# A nanobody interface with a Bacillales DUF4830 protein

The nanobody covered a surface of strands, adjoining loops and a helical stretch on its target, a DUF4830 domain-containing protein from Bacillales. All structures were model-generated, and the effects on binding were predicted from those interfaces rather than measured.

Target sequence, possibly one domain of the protein: MRSKGIYFISLILLLVACSAQENEQHNKYLSEYGWHAKKLLAKETFVLKMPEELLVNYEANALFFFREYEGEEVTQFLYLLKERDTERERLKAVIYECNGEIIGGHGILPNWIPGIFRLEDKERLQEDKKI

Starting nanobody sequence: QVQLVESGGGLVQAGGSLRLACIASGRTSIINTMAWFRQAPGKEREFVAAINRNDGSTYYGESVKGRFTISRDNAKNTVYLQMNRLKPEDTAVYFCAASLVQYSGELTEEMVDFWGQGTQVTVSS

Residues were numbered sequentially along each chain, not by an antibody scheme. Each design carried substitutions in the nanobody and was compared with the template, the best sequence up to that point.

## The three binding loops

R27P, in CDR1, left the modelled interaction essentially unchanged, and the template was kept. The binder's Arg27 had rested against target loop residues Ile113 and Pro114, whereas proline reached only Ile113. The long, charged side chain therefore seemed to contribute little.

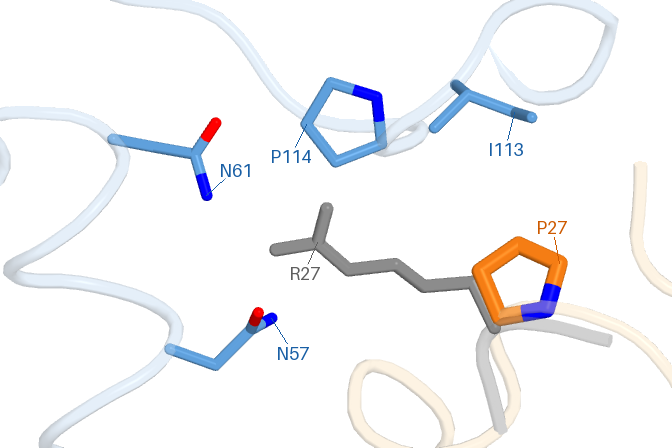
R27P near target Ile113 and Pro114, with the old side chain in gray, the new one in orange and target residues in blue. The close-ups each come from a single predicted structure, whose polar contacts are dashed; only those that persist from model to model count as bonds in the text.

With R53K/D113F, the modelled interaction became weaker. In CDR2, lysine preserved the salt bridge to target Glu53. In CDR3, phenylalanine lay against target Leu78, Lys92 and Ile108 but could not replace the aspartate's salt bridge to Lys92. That lost charge pair was a plausible cause, although neither substitution was tested alone.

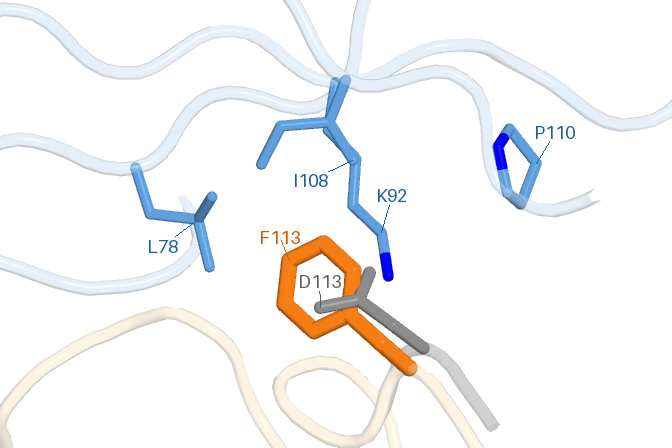
D113F beside target Leu78, Lys92, Ile108 and Pro110.

R27F/V101P also weakened the modelled interaction. Binder Phe27 touched only target Ile113, as proline had at that position. In CDR3, Pro101 exchanged valine's contact with target Gln76 for one with Ile108, and binder Asp113 and Phe114 both left target Pro110. Proline's constrained backbone may have suited CDR3 poorly, but its effect was not isolated.

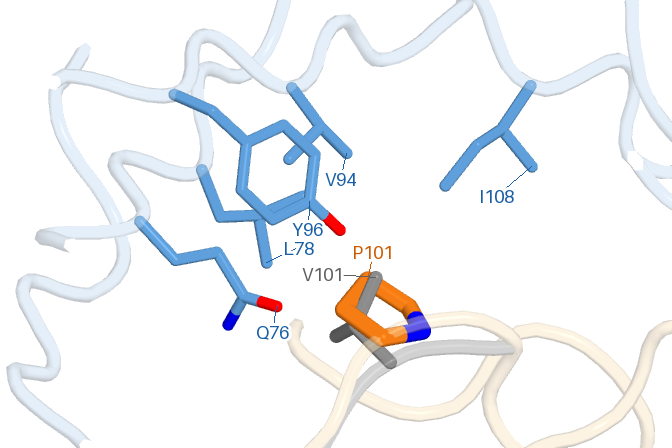
V101P among target Gln76, Leu78, Val94, Tyr96 and Ile108.

The CDR3 pair V101W/D113M made the modelled interaction much weaker. The nanobody adopted a different pose, with its Trp101 among target residues including Phe46, Met50, Leu54 and Tyr58. Binder Met113 only grazed the target, and the salt bridge from that position was gone. The extensive hydrophobic contact apparently did not compensate for losing the original arrangement.

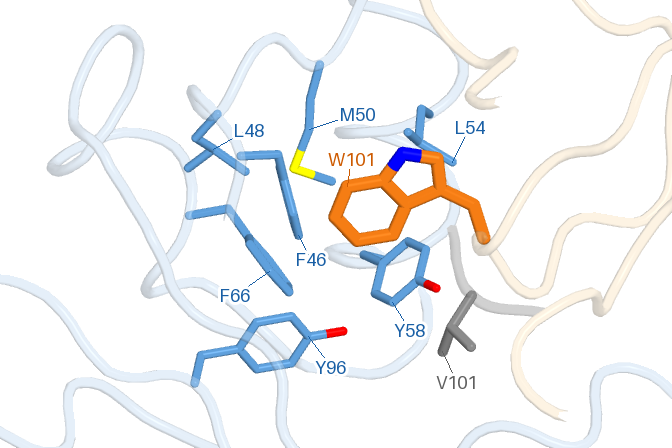
V101W with target Phe46, Leu48, Met50, Leu54, Tyr58, Phe66 and Tyr96.

At the same positions, V101I/D113E strengthened the modelled interaction and became the template. Binder Ile101 stayed against target Gln76 and also reached Leu78. Binder Glu113 retained the salt bridge to target Lys92 and lay against Ile108 instead of Pro110. Each side chain grew by one carbon while keeping its character, which probably improved the fit to the strands, though their separate contributions were unknown.

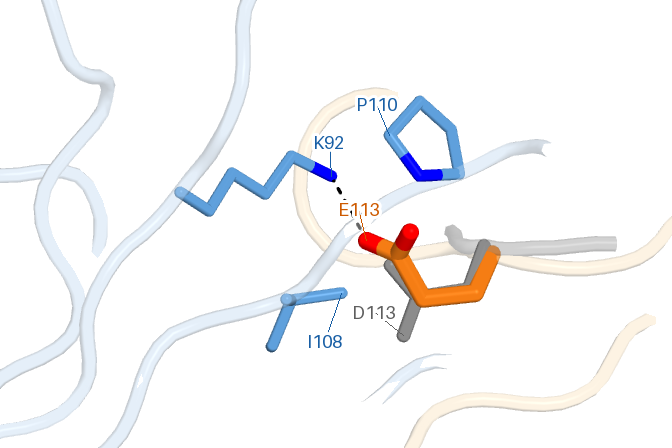
D113E beside target Lys92, Ile108 and Pro110.

## Around target Asn57 and Glu44

The single CDR1 substitution I30D gave a far weaker modelled interaction. Isoleucine had leaned on Asn57 in the target helix, while aspartate scarcely reached Asn57 or Gly115. The position appeared to favor a nonpolar side chain, perhaps because a carboxylate is costly to remove from water without a compensating partner.

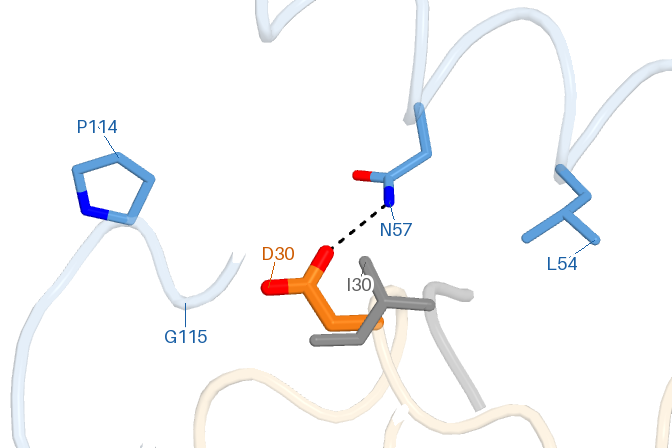
I30D near target Leu54, Asn57, Pro114 and Gly115.

After S29T/Y103F, the modelled interaction weakened sharply. In CDR1, Ser29 had touched target Glu53 and Asn57 and hydrogen-bonded to the latter, whereas threonine offered only a backbone hydrogen bond to Asn57. In CDR3, Phe103 kept the tyrosine's contact with target Glu44 but lost Ala42. Both conservative changes thus shed contacts, although these modest losses did not clearly explain so large an effect.

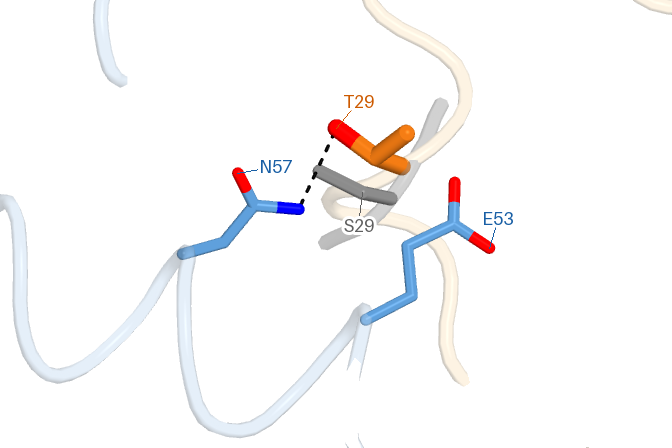
S29T beside target Glu53 and Asn57.

S104G/V112I, both in CDR3, produced a weaker modelled interaction. Glycine kept the backbone hydrogen bond to target Glu44 but lacked the one made by serine's side chain. Binder residue 112 only brushed target Lys92 in either form. The missing hydroxyl or glycine's flexibility may have been responsible, but an effect of the isoleucine could not be excluded.

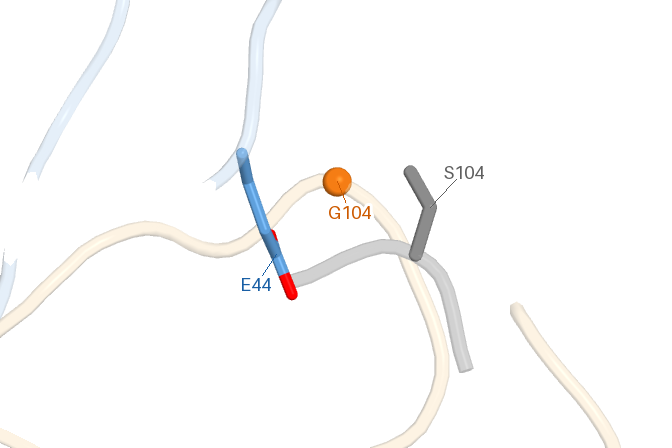
S104G next to target Glu44.

## The nonpolar surfaces and adjoining loops

L100F/Q102F made the modelled interaction stronger, and both CDR3 substitutions were carried forward. Binder Leu100 had touched target Ile108, and phenylalanine extended that contact to Pro110 and Gly115. Binder Phe102 preserved the backbone hydrogen bond to target Gln76 while reaching beyond Phe46 to Met50 and Leu54. In CDR1, Asn32 gained a hydrogen bond to target Tyr58. Together, the rings probably covered the nonpolar surface more fully.

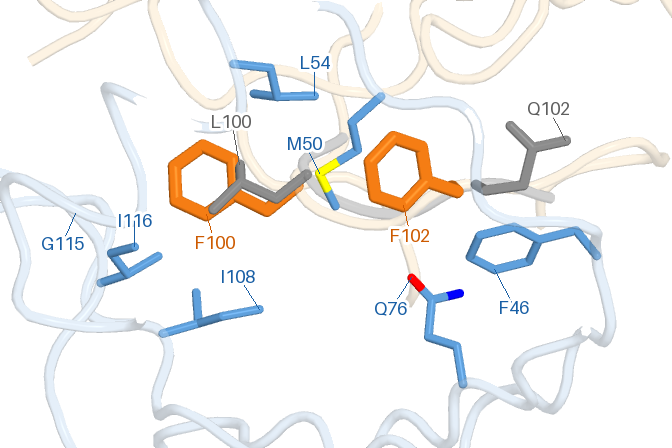
L100F/Q102F with target Phe46, Met50, Leu54, Gln76, Ile108 and Gly115.

On this template, I30L/M111Y left the modelled interaction much weaker. Binder Ile30 had lain against target Gly115 and Ile116, and leucine met Asn57, Tyr58, Pro114 and Ile116. In CDR3, Tyr111 kept methionine's contact with target Ala42, added Leu41 and Leu78, and hydrogen-bonded to the Leu41 backbone. However, neighboring binder Glu110 lost its salt bridge to target Lys39 and its contact with Leu41, which may have outweighed those gains.

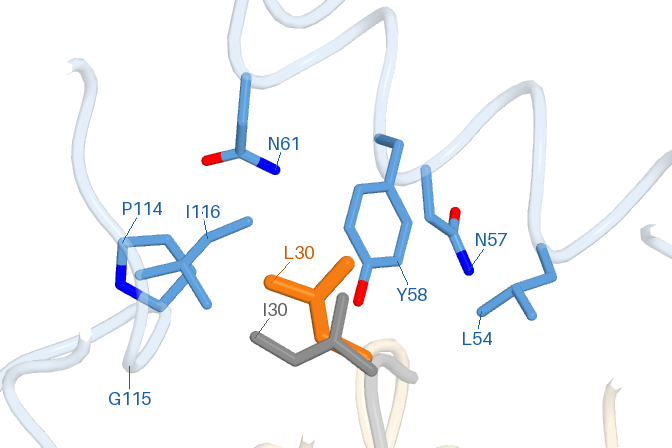
I30L among target Asn57, Tyr58, Pro114, Gly115 and Ile116.

F100E/F102I greatly weakened the modelled interaction. Binder Glu100 hydrogen-bonded to the backbone of target Gly115 but gave up Ile108 and Pro110 for Pro114 and Ile116. Binder Ile102 no longer reached target Leu54, and binder Ile30 lost its contacts with the target loop. A charge and a shorter side chain seemed a poor combination for this largely nonpolar region.

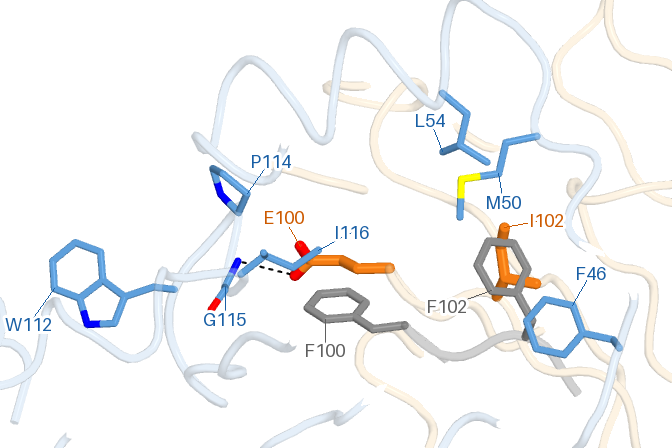
F100E/F102I near target Phe46, Met50, Leu54, Pro114, Gly115 and Ile116.

For N54D/F114M, the modelled interaction was far weaker, and the complex could not be placed reliably. In the template, CDR2 Asn54 had hydrogen-bonded to the backbone of target Val47, Lys49 and Met50, while CDR3 Phe114 rested on target Pro110. Aspartate lacks asparagine's hydrogen-donating amide, which offered a possible explanation, but there were no dependable new contacts to check it against.

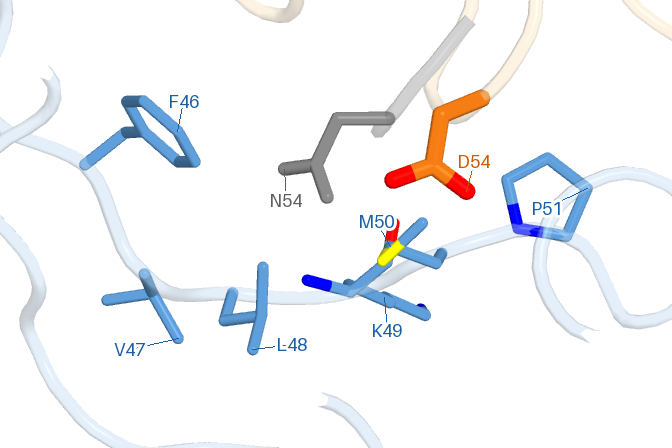
N54D beside the target stretch from Phe46 to Pro51.

F100W/F102N likewise yielded a much weaker modelled interaction, with a pose too uncertain to interpret. Tryptophan might have been too bulky for the site by target Ile108, or asparagine too short and polar to cover target Phe46, Met50 and Leu54. The design did not distinguish these possibilities.

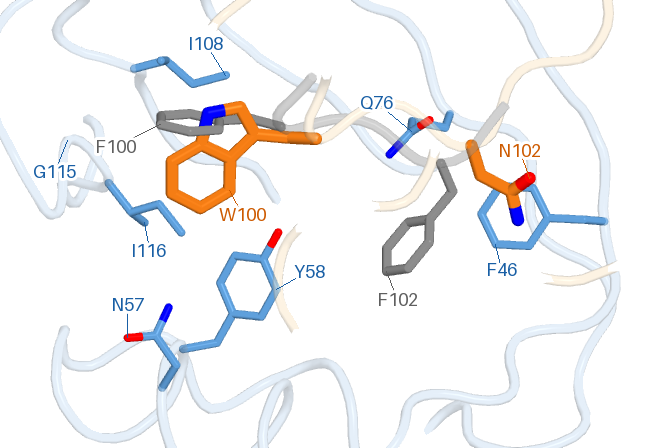
F100W/F102N with target Phe46, Tyr58, Gln76, Ile108 and Ile116.

F102Y alone weakened the modelled interaction. Tyrosine retained the backbone hydrogen bond to target Gln76 and the contact with Phe46, but touched Glu44 in place of Met50 and Leu54. Because only a hydroxyl had been added, the result suggested that this patch preferred a wholly nonpolar ring.

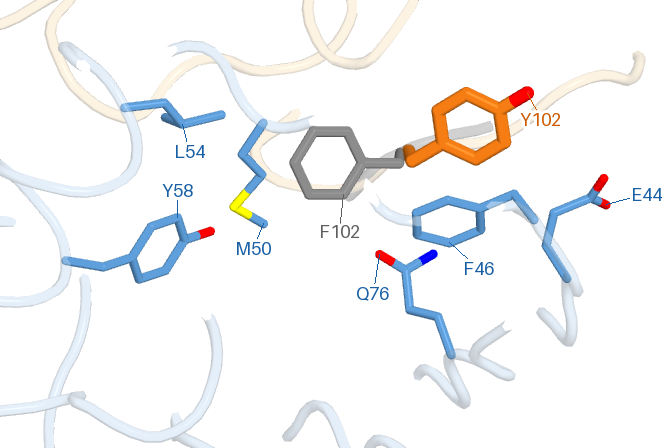
F102Y among target Glu44, Phe46, Met50, Leu54 and Gln76.

With I30F, the modelled interaction grew stronger, and the substitution was kept. Where isoleucine had touched target Gly115 and Ile116, phenylalanine spanned from Ile116 in the loop to Asn57 and Tyr58 in the helix, although binder Ser29 lost its backbone hydrogen bond to Asn57. The broad ring probably filled this space better. Leucine had reached the same residues, but its pairing with M111Y prevented a direct comparison.

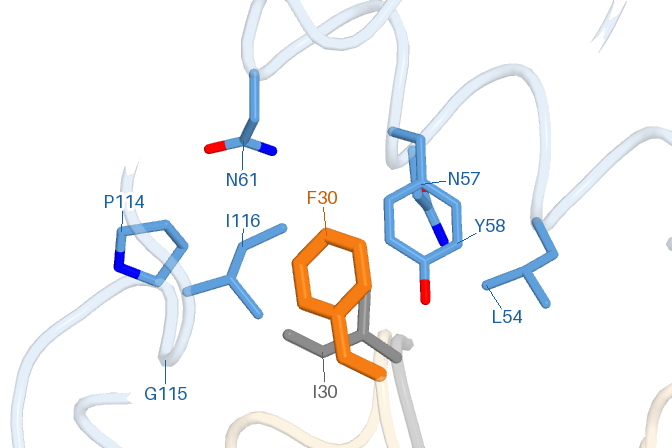
I30F near target Asn57, Tyr58, Gly115 and Ile116.

## The whole interface

The best design overall carried I30F/L100F/V101I/Q102F/D113E, and its modelled interaction was far stronger than that of the starting nanobody. Its interface was predicted with confidence.

Final nanobody sequence: QVQLVESGGGLVQAGGSLRLACIASGRTSFINTMAWFRQAPGKEREFVAAINRNDGSTYYGESVKGRFTISRDNAKNTVYLQMNRLKPEDTAVYFCAASFIFYSGELTEEMVEFWGQGTQVTVSS

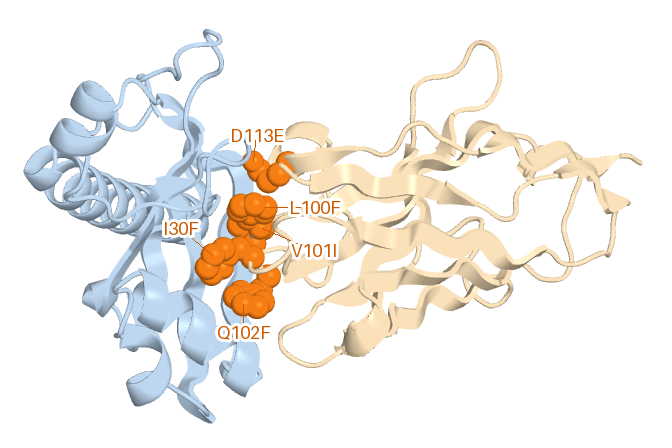
The final complex, with the target in pale blue, the binder in pale orange and the side chains that differ from the start as orange spheres.

The predictions favored a nonpolar core built from CDR3 and CDR1. Binder Phe100 covered target Ile108 and the loop following it, binder Phe102 covered target Phe46, Met50 and Leu54, and binder Phe30 joined the helix to target Ile116. A modest aliphatic side chain, isoleucine, suited binder position 101 over target Gln76 and Leu78. Single substitutions supported the choices at positions 30 and 102, while those at 100, 101 and 113 rested on paired changes.

Around this core, the predictions favored acidic residues at binder positions 110 and 113, facing target Lys39 and Lys92 respectively. Paired changes also tentatively supported keeping binder Asn54 against the target backbone and binder Ser104 beside target Glu44. The clearest things to avoid in the binder were aspartate at 30 and a ring hydroxyl at 102. Less directly, the predictions disfavored proline or tryptophan at 101, glutamate or tryptophan at 100, and added bulk that came at the expense of a salt bridge.